# Designing a minibinder for UPF0235 protein COU00_02505

The target is UPF0235 protein COU00_02505 from Candidatus Falkowbacteria.

Target sequence: MLQKFKQQFRQKGEIYLRVKARPNAAATEIKDIMDDETVKIDVAAKPEKGKANAELIKFLAREFAVDKNNIRIIGGAGERVKLIKIKNSNYAKLFQTNVKCQITDVKSISNAKCLN

Starting binder sequence: PSEKEKEAILLKYSEALIAYWYQNHGSFDKMMKIFKQFSKKELKDIWRYMLKNKMSISFRQALKYYIDNN

Predicted structure:
Amino acid sequence: MLQKFKQQFRQKGEIYLRVKARPNAAATEIKDIMDDETVKIDVAAKPEKGKANAELIKFLAREFAVDKNNIRIIGGAGERVKLIKIKNSNYAKLFQTNVKCQITDVKSISNAKCLN
Amino acid sequence: PSEKEKEAILLKYSEALIAYWYQNHGSFDKMMKIFKQFSKKELKDIWRYMLKNKMSISFRQALKYYIDNN
């Protein structure tokens, strides 16, 4: 069910996931991917004291075949909808470049010159 | 502006934002500074455009999270 996210992860070495977690489930499993690409996951842990977050990280580490240390909850740690970043150990090497995009004003981004 | 002109603007924004995203190693904190310069409506239009055109799924996830929480 996560094939398009895993493909991005394999190609770019990182992926952000928006996860809607449902704690107190009988098993930890992916239930659905919503039309807005929110990933619904049942979590077999109580919602308190980071137990559900730890189980979710353990599950995602297995799904993406990475060490737990490569997974961070960027936002929503105490909320049901979380933003999670997953990266592999070689991620920084994939984006090394000597040239930077010049953006002088965000609203004039269409005038930005990006050299890669 | 015409529909073609609106789409051209959204394409330019999308490409520039993705380029900036990669140069900053997918840092959500750095992108938040850029997102604050857009209205919520503009960000929704960019997100819908990127979803329709299947542009950068990782960036789309981060952008949608920002939209829903800001």

All structures and changes in binding described here come from computation, and none has been measured.

## Across the binding face

What does A16I/Y22R/R60L do to the starting design?

It is expected to reduce affinity sharply, and the binder can no longer be placed reliably. In the starting design, A16 on helix 1 grazes target I109, Y22 lies against target K12 and F95, and R60 on helix 4 forms a salt bridge with target E37. Leucine cannot make that bridge, and arginine at 22 would bring a positive charge near a lysine, but the trial does not separate these possible causes.

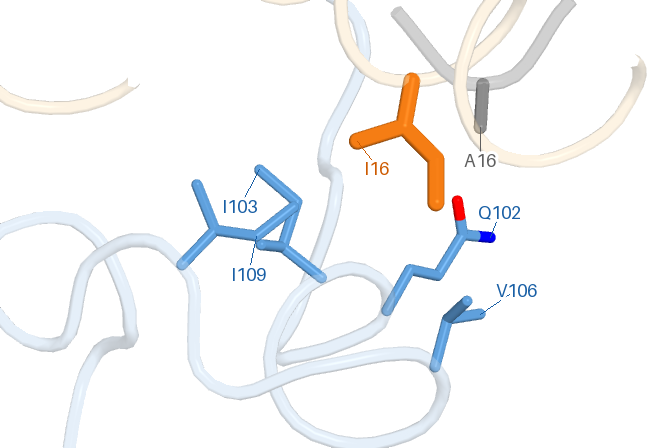
A16I near target I103, V106 and I109, with the old side chain in gray, the new one in orange and target residues in blue. Here and below, any dashes link polar atoms that lie close in one sampled model; a bond that most other predictions lack is treated as absent in the text.

How does Q23E/F38L/W47Y fare?

It comes out far behind in the prediction, with no dependable binding mode. Q23 on helix 1 originally touches target C101, the loop residue F38 meets target V106, and W47 on helix 3 rests against target D36. Shrinking two aromatic side chains while adding a charge may remove too much contact surface. The starting design remains the incumbent, the best so far.

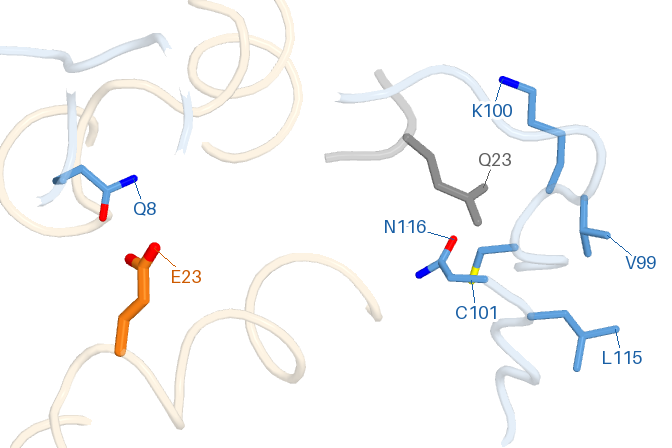
Q23E near target V99, K100 and C101, with the variant overlaid on the earlier pose.

## Helix 4 and the target's strands

What happens with Y65F?

The modelled interface improves, and this variant becomes the incumbent. Tyrosine sat against target R18, G75 and L83 and hydrogen-bonded to the backbone of target G76. Phenylalanine gives up that bond but keeps the ring contacts, while binder Q61 gains contact with target R18. The ring appears to be the useful part, perhaps because the hydroxyl's bond does not repay the cost of shedding water.

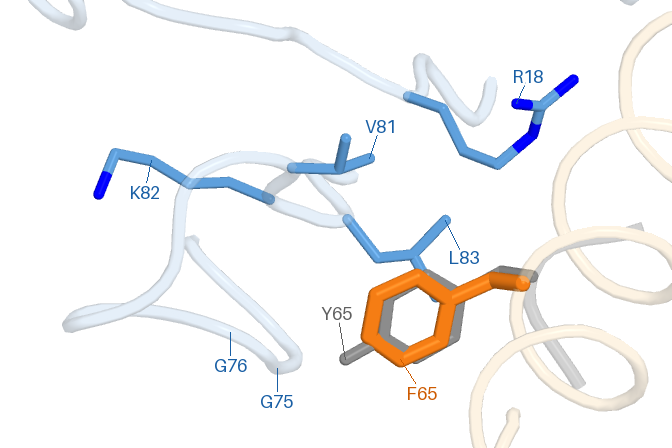
Y65F among target R18, G75, G76 and L83.

And S58W/R60N, on the same helix?

This pair is predicted to be strongly deleterious, leaving the binder's position uncertain. The small S58 fits against target Q8 and I15 and hydrogen-bonds to the backbone of target Y16. Tryptophan is much bulkier and lacks that hydroxyl, while asparagine at 60 lacks the charge to pair with target E37. Either could be responsible.

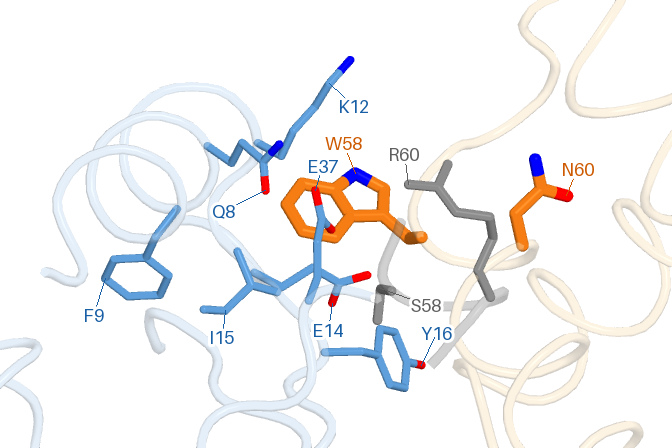
S58W/R60N beside target Q8, I15, Y16 and E37.

## The target's C-terminal stretch and central strands

What is the effect of L17E in helix 1?

The modelled interface deteriorates badly. Leucine made a hydrophobic contact with target V106, whereas glutamate finds no lasting partner. The binder shifts, gaining contacts near target Y16 through M31 but losing those between helix 1 and target I103, K107 and I109. A charge seems poorly suited to this nonpolar patch.

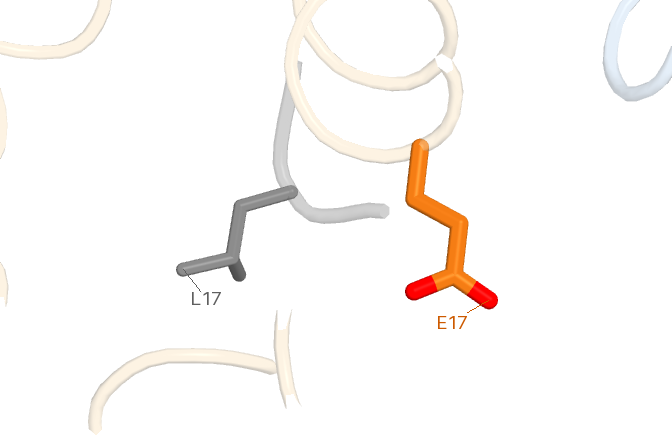
L17E, with the old binder overlaid on the new pose and no target residue close enough to draw.

Where does E42N/W47N/Q61D leave the binder?

It falls far behind the incumbent in the prediction, and no convincing complex emerges. The substitutions remove the charge that pairs E42 with target K107 and the large ring beside target D36. They also shorten Q61, which reaches target F5, Y16, L17 and R18 and hydrogen-bonds to R18 and the backbone of target E37. The individual costs are unknown.

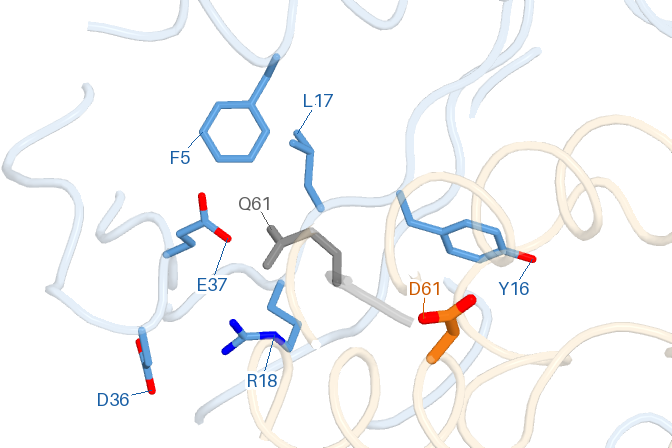
Q61D near target F5, Y16, R18 and E37, with the variant overlaid on the earlier pose.

What about A62D?

Affinity is expected to drop steeply, and the model settles on no reliable arrangement. A62 on helix 4 lies against the ring of target Y16, with target L83 nearby. Aspartate would probably be buried there without a compensating charge.

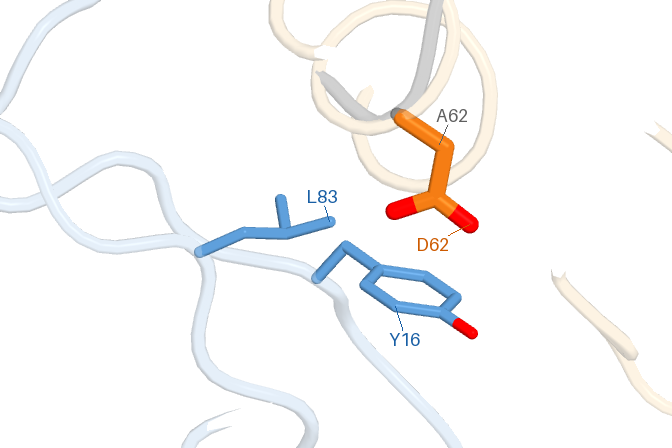
A62D beside target Y16 and L83, with the variant overlaid on the earlier pose.

Does Y13Q change the picture?

It is predicted to be roughly neutral, so the incumbent stays. Y13 on helix 1 leans on target K107, while glutamine makes no consistent contact, and binder I34 also loses touch with target V106. The tyrosine's contact therefore seems to contribute little.

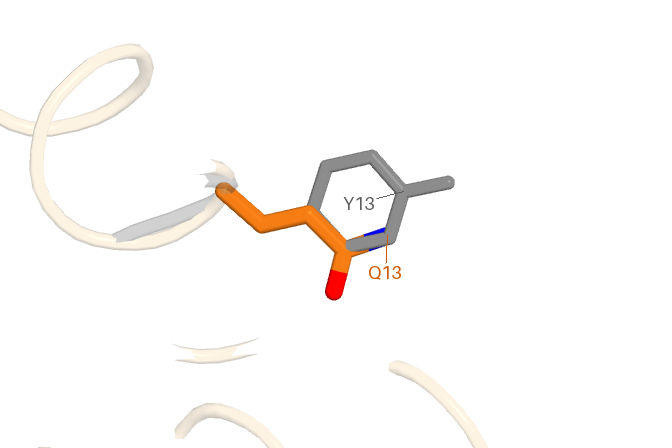
Y13Q, with the old binder overlaid on the new pose and no target residue within drawing range.

How does Y22F/I34V/R60Q compare?

The combination is predicted to be highly deleterious, with no trustworthy placement on the target. Y22, beside target K12 and F95, loses its hydroxyl, and I34, beside target V106, loses a methyl group. R60Q removes the charge facing target E37 and is chemically the largest change, although that does not establish it as the cause.

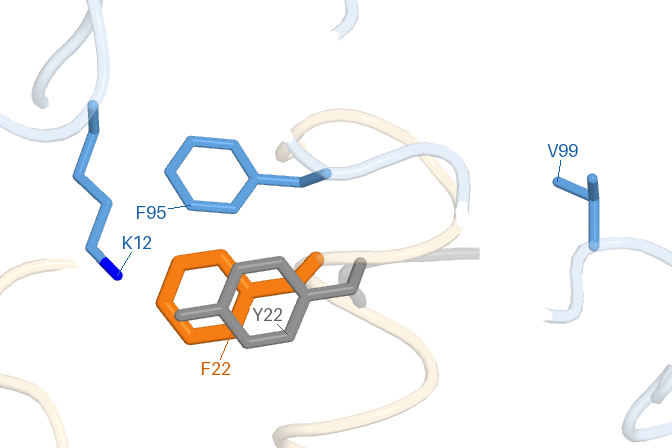
Y22F near target K12, F95 and V99.

What follows from E42D/S58A?

The modelled interface deteriorates markedly. Aspartate keeps the charge at 42 but is shorter, and the salt bridge to target K107 disappears. Alanine at 58 still touches target I15 and gains a backbone hydrogen bond to target Q8, but the bond to target Y16 is gone. Helix 1 also loses contacts with target V106, K107 and I109. Reach and hydrogen bonding may both matter.

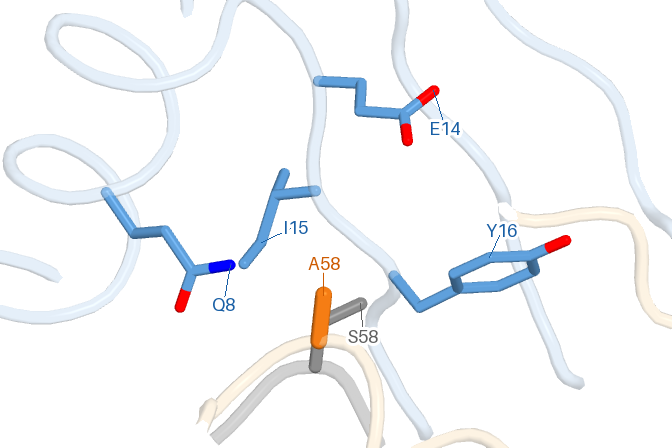
S58A beside target Q8, E14, I15 and Y16.

What does the prediction make of L17N/F65A?

It puts this variant far behind and cannot dock it with confidence. Asparagine makes the contact with target V106 polar, and alanine removes the ring lying against target R18, G75 and L83. Stripping hydrophobic surface from both patches plausibly explains the result.

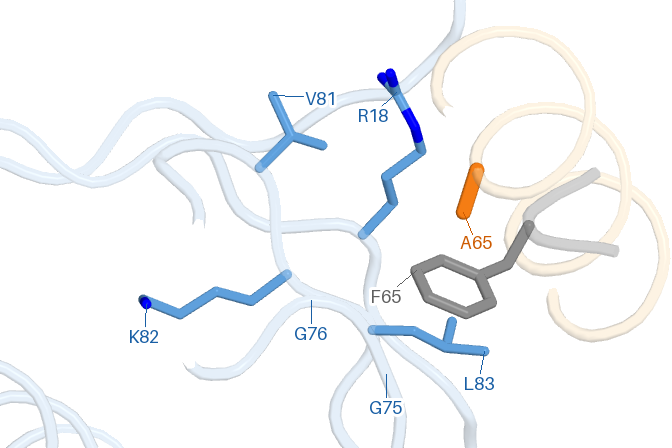
F65A among target R18, G75 and L83.

## Around target Y16 and K85

How does G26S/I34A turn out?

It is expected to enhance affinity, and both substitutions pass into the new incumbent. Serine, in the loop after helix 1, keeps glycine's backbone hydrogen bonds to target Y16 and K85, and alanine on helix 2 still touches target V106. Binder Q37 gains a hydrogen bond to the backbone of target K107, and F65 reaches target K82. Meanwhile, H25 loses its bond to target Y91, and A62 eases away from target Y16. A subtle reseating may be responsible, but neither substitution can be credited alone.

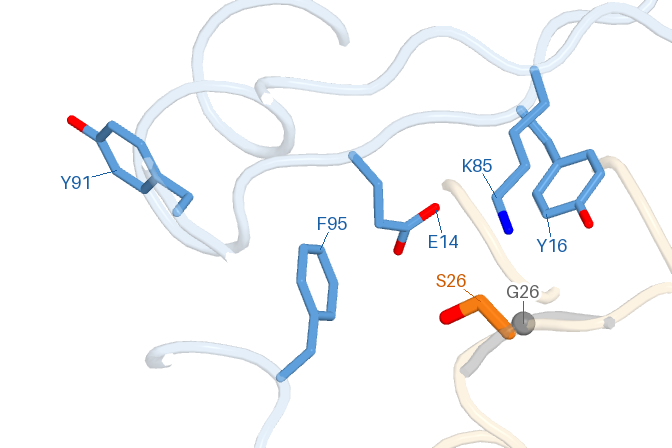
G26S near target E14, Y16 and K85.

What does A62V do?

Predicted affinity is about unchanged, and the incumbent keeps its alanine. Valine makes fuller contact with target Y16, which alanine now only brushes, but other contacts slip, including the backbone bond from binder S26 to target K85. Set beside A62D, this suggests that the site tolerates a little nonpolar bulk much more readily than a negative charge.

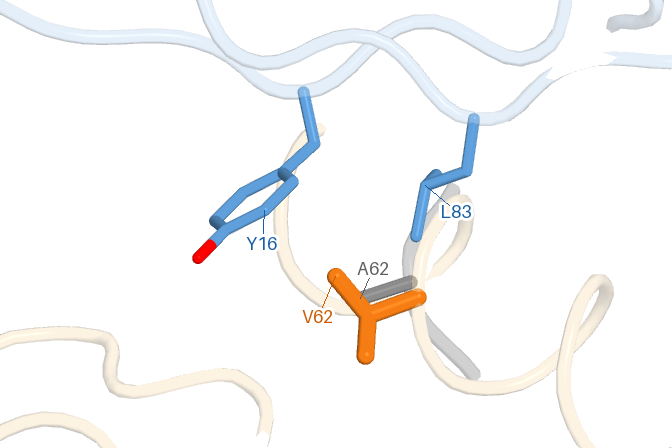
A62V beside target Y16 and L83.

What is the outcome of Y13S/F28P/R60V?

Affinity is expected to fall greatly, and no credible bound position is found. F28 on helix 2 nestles against target Y16, I74 and L83 and makes a backbone hydrogen bond to Y16. Proline removes both the aromatic ring and the backbone NH. That is a likely liability, but the variant also gives up the tyrosine beside target K107 and the arginine paired with target E37.

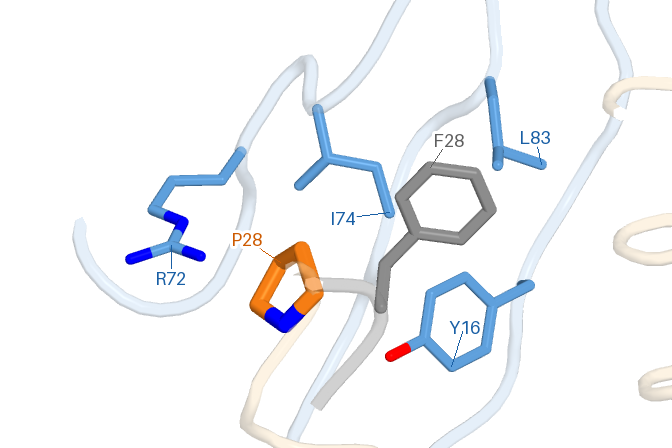
F28P among target Y16, I74 and L83.

How does W21F/H25G/S27D perform?

It comes out ahead in the prediction, and all three substitutions are carried forward. Phenylalanine preserves tryptophan's contact with target Y16. Glycine forms a backbone hydrogen bond to target K85, which histidine had only skimmed, while D27 remains as peripheral as serine was. Binder Y22 gains hydrogen bonds to target Q8 and E14, and S26 adds one to target K85. Smaller side chains and glycine's flexibility may let the loop settle more snugly, though their separate roles are untested.

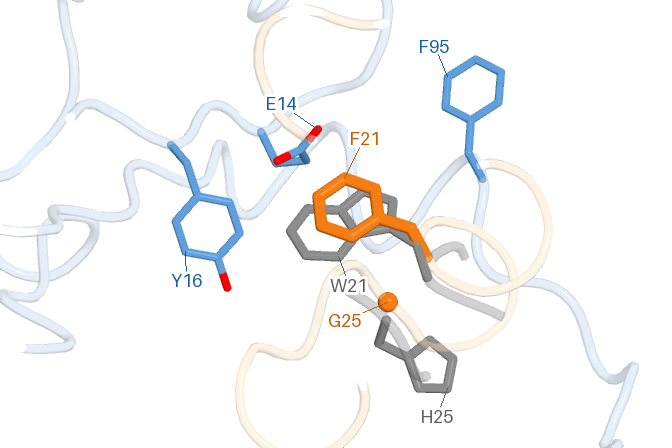
W21F/H25G near target E14, Y16 and F95.

## Near target E14 and E37

What comes of Y13D/S58W?

The modelled interface deteriorates severely. Aspartate at 13 makes no stable contact with target K107. Tryptophan touches target Q8, I15 and F95 but forfeits serine's hydrogen bonds to target E14 and Y16. Some new contacts form, yet the bonds from binder Y22 to target Q8 and E14, and from G25 to target K85, are lost. Since Y13Q was tolerated, suspicion falls on the tryptophan, although aspartate need not behave like glutamine.

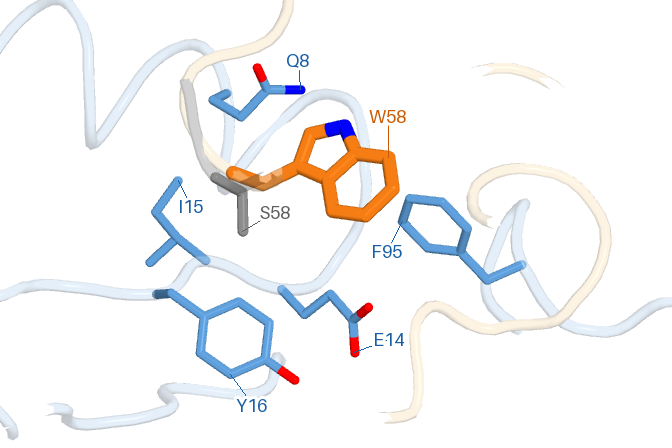
S58W among target Q8, E14, I15, Y16 and F95.

And what does R60E do by itself?

It is predicted to be strongly deleterious, and the model offers no firm placement. Arginine pairs with target E37 despite lying near the positive target K4. Glutamate would suit that lysine but should repel E37. Every other variant that replaces R60 also falls far behind, which fits an important salt bridge, though only this trial isolates the position.

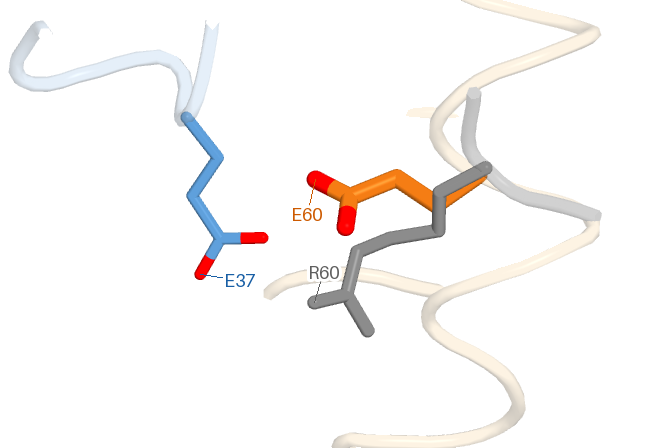
R60E beside target E37.

## The whole interface

The best design overall carries W21F/H25G/G26S/S27D/I34A/Y65F. It comes out far ahead of the starting design in the prediction, with a confidently modelled interface.

Final binder sequence: PSEKEKEAILLKYSEALIAYFYQNGSDFDKMMKAFKQFSKKELKDIWRYMLKNKMSISFRQALKFYIDNN

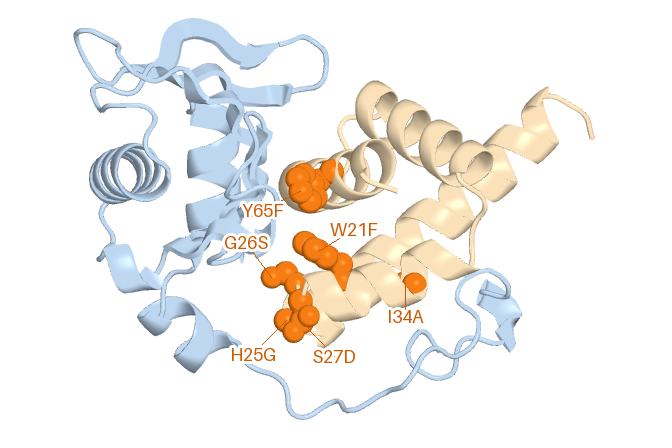
The final complex, with the target in pale blue, the binder in pale orange and side chains that differ from the start as orange spheres.

The predictions favor nonpolar cover for the target's strands. Binder F21 and F28 meet target Y16, F65 lies against target R18, G75 and L83, and position 62 suits alanine or valine. Binder L17 supplies a hydrophobic partner for target V106, whereas Y13 appears dispensable.

Around these patches, the favored design keeps well-placed polar groups. R60 pairs with target E37, E42 reaches target K107, and the small S58 and longer Q61 hydrogen-bond to the target's backbone. The G25 and S26 loop bonds to target K85, and Y22 to target Q8 and E14. Apart from R60, the evidence for these polar positions comes from contacts and combined substitutions.

The clearest things to avoid, according to the predictions, are acidic side chains at binder positions 17, 60 and 62. With less certainty, they also argue against bulk or loss of the hydroxyl at 58, a shorter side chain at 42 or 61, and removal of the aromatic rings at 28, 47 and 65.